A phenylalanine on one of the target's helices, with leucines and several glutamates nearby, marks the site this nanobody is modelled to bind. The target is a response regulatory domain-containing protein from Pseudomonadota. All structures and binding effects described here come from computation, and none has been measured in a laboratory.

Target sequence: MPIPAFLVEDSAVIRKNLIPTLAELAGVSVIAFAEGQADALEWLRSHDGQWQLVIVDLFLKEGSGLGIIAECKQKRPLAPVVVLTNYATADMRRRCLELGADAFFDKSSQLEEFFSYCEQHFVN

Starting nanobody (VHH): QVQLQESGGGLVQAGGSLRLSCAASGSVVSESPITWYRQAPGKQREWVATMSRRGNTGYASSVEGRFTLSRDNAKNTVYLQMNSLKPEDTAVYYCNLLIRGRSYWGQGTQVTVSS

A model of the two together, with the target as the first chain:
């Protein structure tokens, strides 16, 4: 059974790369996406029970991925939140993990680790 | 210690083809996710394609339908077949193997596509 995921990513090119690949490599079905924090939080709140995973970029057209991590972990602490970002500094990794992110990956060098993580944790 | 060696790069005219190889020391290719990245001058490295441990593949939309991953387990080698090449494909191409949670990278092979 594919795992329903919500994607927060403001680049159409990156979404076009990620969405089919997540389905093919990791059994993760991206059921919706948002390009900013406000839209993401509105969708997640109004579709509670329909998603099991959030994949979030930190730098968005509107708002921040940090705020999304914080709210998701406050309201659904057992639901995995995975960070996938181009701004993968040690400081940002530390801040995301302190907010409760379950994993953190760099889009430019760790996509293979991200896909493998999703396969291992969600396709069992 | 696993070492990776990319080869097969070079200069080619637009519309041409190249086949990149990534040869690994030891018998590690059959069970490892395989990924190609590329980096053009002055740009961030970008993902090109991944083959999962089970052999399923994913491709960046910019190369979908033109590039094909394959592997030869007997030769412990991974291939990236690149067809219908464009000047935008000009970059250094890097092979990555993920083995037991550790990434191994080659040194890169240059691909230059002239118009």
């Amino acid at each position: 059974m594919p795992i329903p995921a919500f994607l927060v990513e403001d680049s159409a090119v990156i979404r076009k790369n990620l969405i089919p690949t997540l389905a093919e490599l990791a059994g993760v079905s991206v059921i919706a996406f948002a390009e900013g924090q406000a839209d993401a939080l509105e969708w997640l709140r109004s579709h509670d029970g329909q998603w099991q995973l959030v994949i979030v970029d930190l730098f968005l057209k509107e708002g921040s991925g940090l705020g999304i991590i914080a709210e998701c972990k406050q309201k659904r602490p057992l639901a995995p939140v995975v960070v996938l970002t181009n701004y993968a500094t040690a400081d940002m990794r530390r801040r995301c993990l302190e907010l409760g992110a379950d994993a953190f990956f760099d889009k430019s060098s760790q996509l293979e680790e991200f896909f493998s993580y999703c396969e291992q944790h969600f396709v069992n | 210690q696993v070492q990776l060696q990319e080869s097969g790069g070079g200069l080619v005219q637009a519309g041409g083809s190249l086949r990149l190889s990534c040869a690994a020391s030891g018998s590690v290719v059959s069970e490892s996710p395989i990924t190609w990245y590329r980096q053009a001058p002055g740009k961030q490295r970008e993902w090109v394609a991944t083959m999962s441990r089970r052999g399923n593949t994913g491709y960046a939309s910019s190369v979908e339908g033109r590039f094909t991953l394959s592997r030869d387990n007997a030769k412990n080698t991974v291939y990236l077949q690149m067809n219908s090449l464009k000047p935008e494909d000009t970059a250094v191409y890097y092979c990555n193997l993920l083995i037991r949670g550790r990434s191994y990278w080659g040194q890169g092979t240059q691909v230059t596509v002239s118009s």

Residues are numbered sequentially along each chain, without an antibody numbering scheme. The phenylalanine is target F115. The binder's framework residue W47 lies against it and against target N17, T21 and L111. Also in the framework, Y37 meets target S108, S109, L111 and E112, R45 hydrogen-bonds to the backbone of target S108, and S61 meets target K16 and N17.

In the binder's CDR2, T50 rests on target L25, N56 rests on target E24, and R54 forms a salt bridge with target E119. In CDR3, N96, L98 and S103 gather around target E112 and E113. This nanobody is the first working design. Each candidate is compared with the working design and replaces it only by ranking higher.

## Candidate 1: S103->Q

Binder S103, in CDR3, hydrogen-bonds to target E112 and E113. Glutamine is also polar, but longer.

Predicted binding is greatly reduced, and serine stays. The candidate cannot be placed reliably on the target, so there are no new contacts to interpret. One possibility is that the space beside the two glutamates suits only a short side chain.

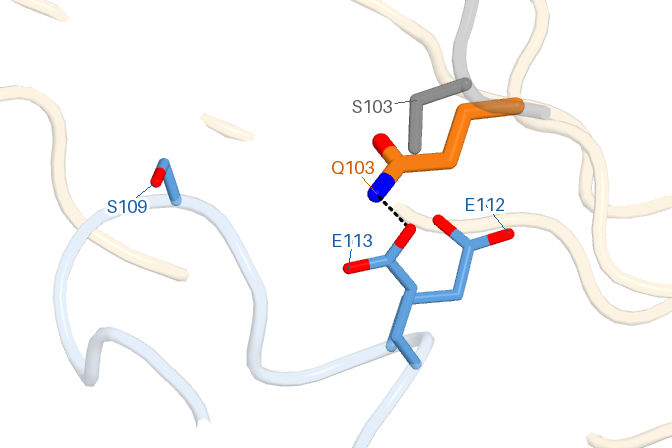
S103->Q, with the old side chain in gray, the new one in orange, and target S109, E112 and E113 in blue. The close-ups each come from a single predicted structure, whose polar contacts are dashed; a bond that most other predictions lack is treated as absent in the text.

## Candidate 2: S103->P

The same serine, with its bonds to target E112 and E113, now becomes proline.

This candidate ranks lower and is set aside. Its position on the target is also uncertain. Proline has no hydroxyl and restricts the backbone, and either property could unsettle this end of CDR3.

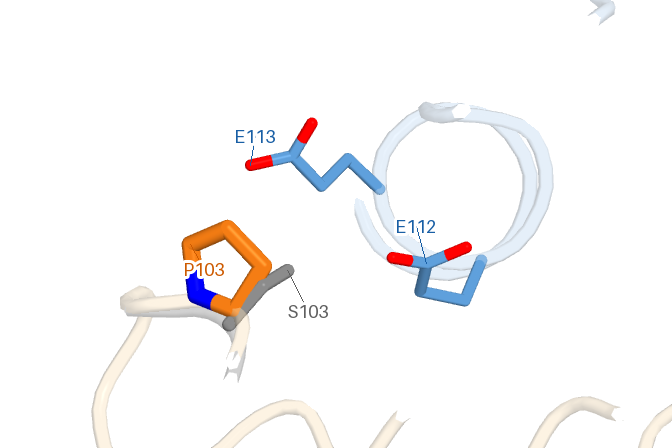
S103->P beside target E112 and E113.

## Candidate 3: T57->I

Binder T57, in CDR2, only grazes target E24 and L25. Isoleucine keeps threonine's branch at the beta carbon but is entirely nonpolar.

Predicted binding is improved, and T57->I enters the working design. I57 grazes the same two residues, so the contacts do not explain the gain. A nonpolar, beta-branched residue may support the local shape of the binder.

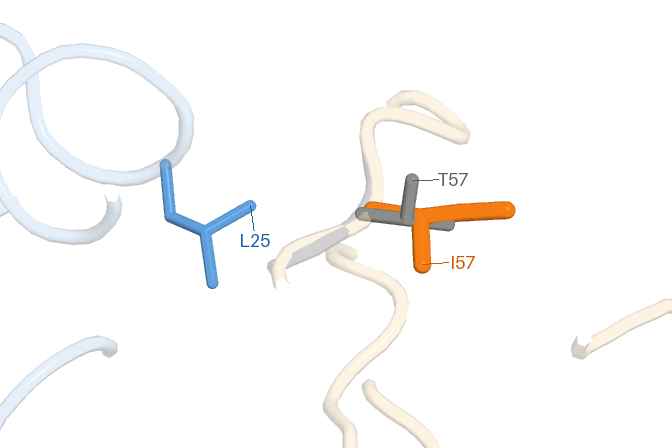
T57->I near target L25.

## Candidate 4: P33->L

Binder P33, in CDR1, makes no consistent contact with the target. The mutation replaces its ring with a leucine side chain.

The candidate is predicted to bind more tightly and becomes the working design, now carrying L33 and I57. L33 lies against target E112, F115 and S116, and probably helps by covering nonpolar surface that proline does not reach.

Other contacts shift too. Binder R53 gains a hydrogen bond to target S116, and binder R54 reaches target V123. Binder Y37 leaves target S108, S109 and Q110 and bonds to the backbone of target E112.

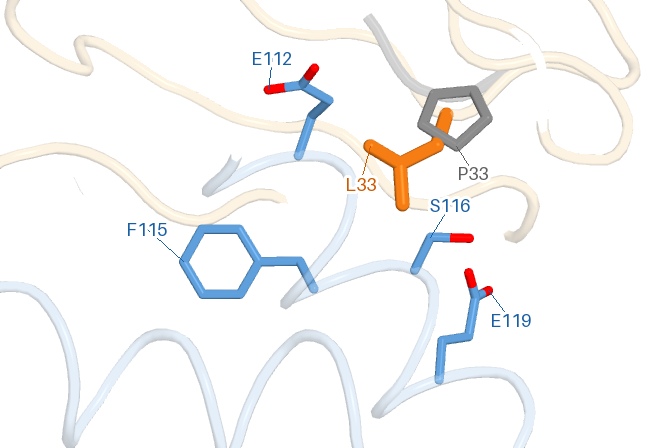
P33->L with target E112, F115, S116 and E119.

## Candidate 5: N56->D

In the working design, CDR2 residue N56 rests on target E24 and hydrogen-bonds to its backbone. Aspartate has nearly the same shape and a negative charge.

The mutation is predicted to diminish binding sharply and is dropped. No dependable model of the complex emerges, but chemistry suggests a reason: aspartate's side chain cannot donate a hydrogen bond, and it would be repelled by the neighbouring glutamate.

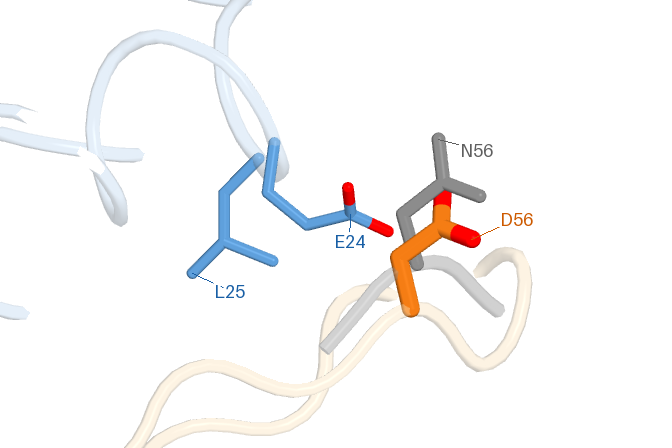
N56->D next to target E24 and L25.

## Candidate 6: L98->H

Binder L98, in CDR3, lies against target E112 and E113. Histidine puts a polar ring in its place.

Predicted binding is essentially unchanged, so leucine stays. H98 touches the same two glutamates without adding a hydrogen bond. The position seems to supply surface contact that either side chain can provide.

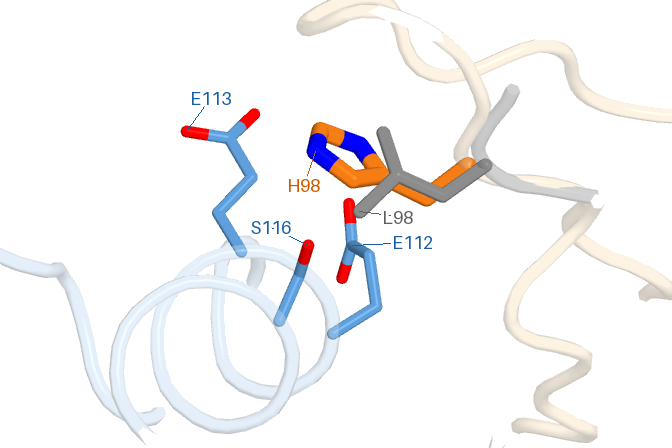
L98->H with target E112, E113 and S116.

## Candidate 7: S103->R

At this stage binder S103 hydrogen-bonds to target E112 alone. Arginine brings a long, positively charged side chain to the position.

The candidate ranks far lower, and serine is kept. R103 does form salt bridges with target E112 and E113. However, binder Y37 loses its bonds to the backbone of target L111 and E112, and binder N56 no longer rests on target E24. As with glutamine, size is a plausible cause: making room for arginine may cost more than pairing the charges returns.

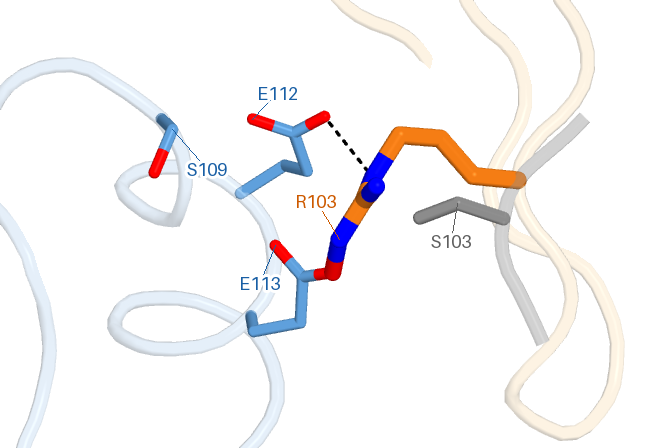
S103->R beside target S109, E112 and E113.

## Candidate 8: L33->N

Binder L33 covers parts of target E112, F115 and S116. Asparagine is similar in size and ends in a polar amide.

This mutation is expected to hurt a great deal, and leucine remains. N33 only brushes target E112 and S116, and both it and binder T50 lose touch with target F115. Binder Y37 and R53 each lose a hydrogen bond, while binder N96 and S103 each gain one. The likely lesson is that an amide is a poor substitute for hydrocarbon beside the phenylalanine.

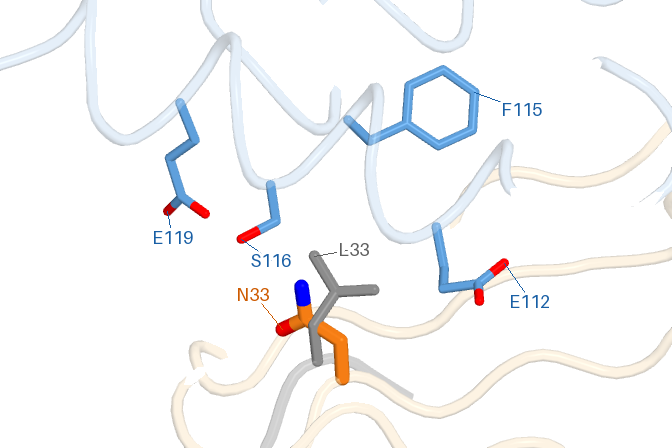
L33->N among target E112, F115, S116 and E119.

## Candidate 9: L33->F

The leucine that meets target E112, F115 and S116 next becomes a larger, aromatic phenylalanine.

The two designs rank about level, so L33 is retained. F33 keeps contact with target F115 and S116 and trades E112 for E119. Binder Y37 shifts from target E112 toward S109, and binder R53 loses its bond to target S116, while binder N96 and W105 gain contacts. There appears to be room for another bulky nonpolar residue, given some adjustment around it.

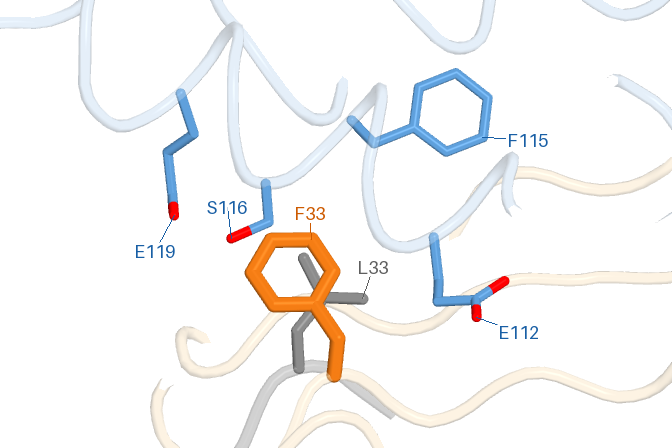
L33->F with target E112, F115, S116 and E119.

## Candidate 10: R53->G

Binder R53, in CDR2, hydrogen-bonds to target S116 and forms a salt bridge with target E119. Glycine has no side chain.

Weaker binding is predicted, and arginine stays. G53 has no lasting contact with the target. Binder L33 also slips off target F115, and binder Y37 loses its bond to the backbone of target E112. The arginine probably both complements the acidic helix and steadies the binder against it.

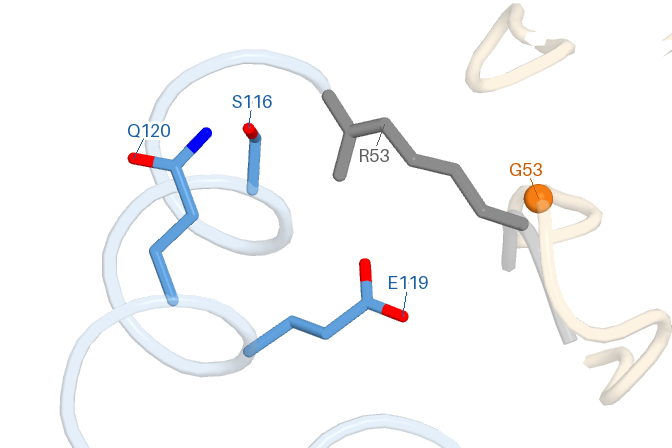
R53->G near target S116, E119 and Q120.

## Candidate 11: I57->L

Binder I57 makes only glancing contact with target E24 and L25. Leucine has the same atoms, with the branch one carbon farther out.

Predicted binding is reduced, so isoleucine is kept. L57 touches the target just as lightly, but neighbouring binder N56 stops resting on target E24. Nonpolar character alone seems insufficient here, and beta branching may help hold this stretch of CDR2 in place.

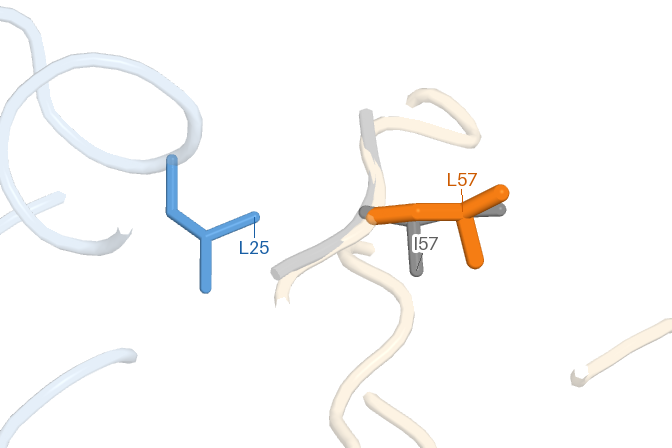
I57->L near target L25.

## Candidate 12: T50->S

Binder T50, in CDR2, sits against target L25 and F115. Serine keeps the hydroxyl and has one methyl group fewer.

The candidate is predicted to bind much more weakly and is not adopted. S50 still meets target F115 but no longer reaches L25. Binder Y37 shifts from target E112 toward S108 and S109, and binder R53 loses its bond to target S116. That single methyl probably fills a nonpolar gap and helps seat the whole binder.

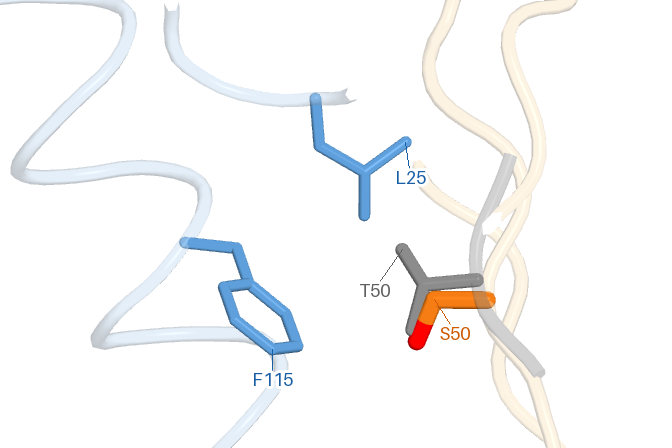
T50->S with target L25 and F115.

## Candidate 13: N56->H

Histidine replaces binder N56, which lies on target E24 and bonds to its backbone.

There is no appreciable change in predicted binding, and asparagine remains. H56 still rests on target E24 and hydrogen-bonds to it, although binder Y37 loses its bond to the backbone of target L111. Unlike aspartate, both asparagine and histidine can donate a hydrogen bond and carry no negative charge, which may be why both suit this spot.

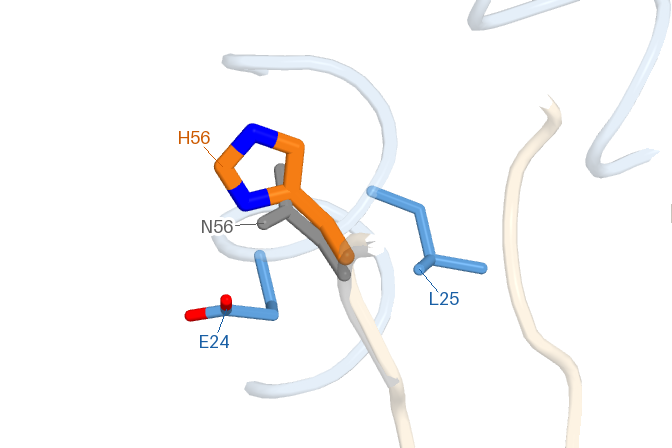
N56->H next to target E24 and L25.

## Candidate 14: L33->M

Binder L33, against target E112, F115 and S116, becomes methionine, which is nonpolar and unbranched.

The candidate ranks lower, leaving leucine in place. M33 touches the same three residues, but binder Y37 loses contacts with target E112, and binder R53 loses its bond to target S116. Phenylalanine brings similar shifts without a penalty, so these do not fully explain the result. Methionine's flexibility may make it a less firm support.

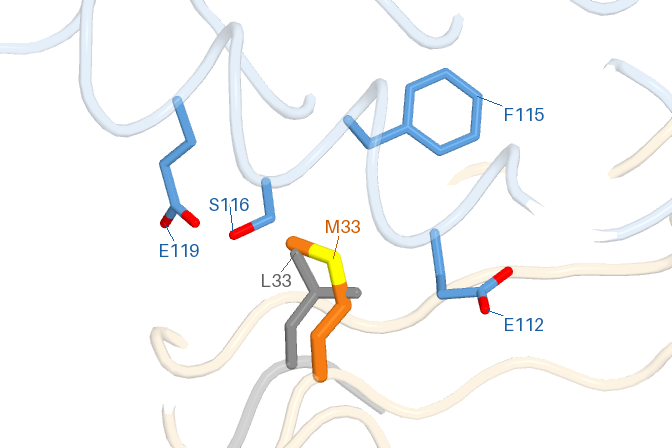
L33->M among target E112, F115, S116 and E119.

## Candidate 15: R102->G

Binder R102, in CDR3, has no persistent contact with the target. Glycine removes its side chain and gives the backbone more freedom.

The mutation is predicted to boost binding, and G102 joins L33 and I57 in the working design. G102 makes no regular contact either, and binder S103 even loses its hydrogen bond to target E112, so the contacts offer no explanation. Glycine may let CDR3 adopt a more comfortable shape. The result also suggests that the small size of S103 matters more than that bond.

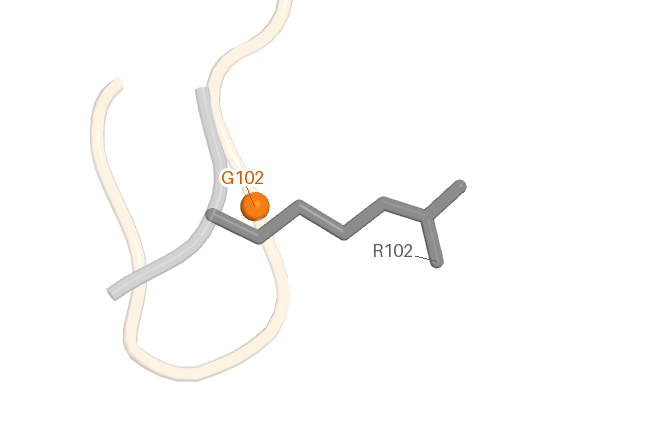
R102->G, with no target residue close enough to be drawn.

## Candidate 16: L33->A

Alanine puts a single methyl group where binder L33 meets target E112, F115 and S116.

Predicted binding falls steeply, and the mutation is discarded. The modelled complex is too uncertain to show new contacts. Alanine is presumably too short to cover target F115 as leucine and phenylalanine do.

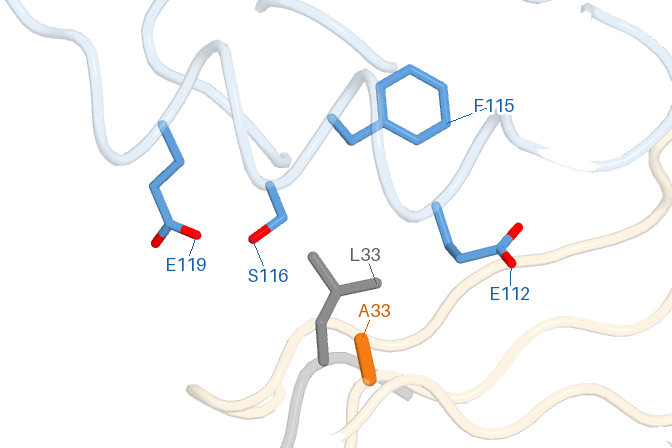
L33->A with target E112, F115, S116 and E119.

## Candidate 17: S52->T

Binder S52, in CDR2, lightly brushes target L25 and E119. Threonine adds one methyl group.

This candidate ranks much lower, so serine stays. T52 presses more fully against both target residues, while binder N56 moves from target E24 to L25. The extra methyl may crowd a tight space and displace the loop, showing that closer contact need not mean a better fit.

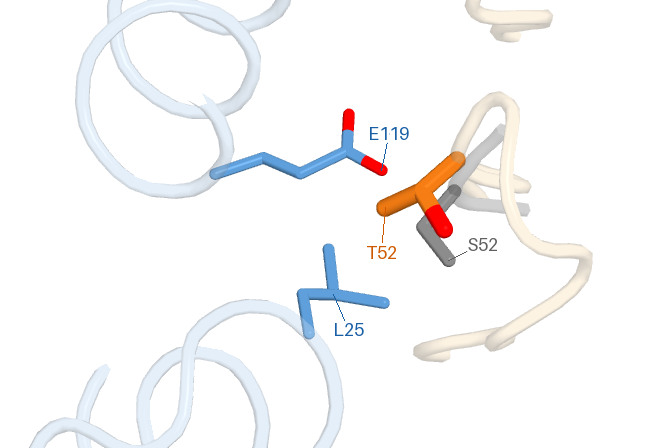
S52->T beside target L25 and E119.

## Candidate 18: I57->P

Binder I57, at the fringe of target E24 and L25, is replaced by proline.

The change is expected to hurt binding severely, and isoleucine is retained. No trustworthy placement on the target results. Proline lacks a backbone NH and allows few backbone angles, so it may distort CDR2, consistent with a structural role for this position.

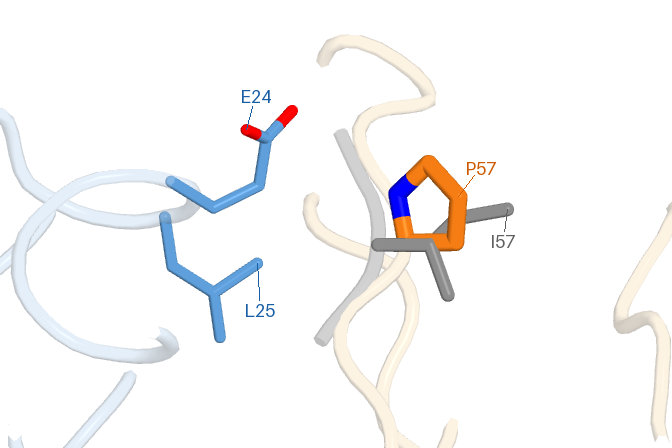
I57->P laid onto the earlier design's pose, with target E24 and L25.

## The resulting design

The best design overall carries P33->L + T57->I + R102->G and ranks far higher than the starting nanobody. Its interface is predicted with confidence.

Final sequence: QVQLQESGGGLVQAGGSLRLSCAASGSVVSESLITWYRQAPGKQREWVATMSRRGNIGYASSVEGRFTLSRDNAKNTVYLQMNSLKPEDTAVYYCNLLIRGGSYWGQGTQVTVSS

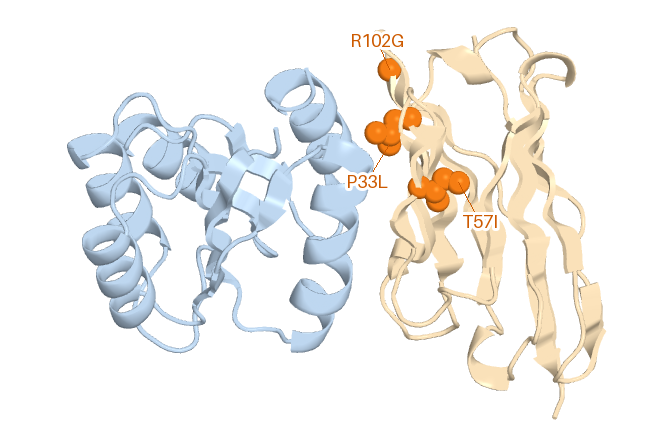
The whole final complex, with the target in pale blue, the binder in pale orange, and the side chains that differ from the start as orange spheres.

The predictions favor a binder that covers the nonpolar patch around target F115 and L25. Binder position 33 does best with a bulky, fairly firm nonpolar side chain, leucine or phenylalanine, and position 50 favors threonine with its methyl group. Binder W47 shares this patch, though it is never varied.

Around the patch, the predictions favor partners for the target's glutamates: arginine at binder position 53 for target E119, asparagine or histidine at 56 for target E24, and leucine or histidine at 98 against target E112 and E113. Binder Y37, R54, S61 and N96 also contribute modelled contacts, but their alternatives are untested. Where direct contact is slight or absent, isoleucine at 57 and glycine at 102 are preferred, perhaps for the shape they give the binder.

The changes to avoid, by these predictions, are a small, polar or very flexible residue at binder position 33, a negative charge at 56, proline or leucine at 57, proline at 103, and larger side chains in place of the serines at 52 and 103, even when they add contacts.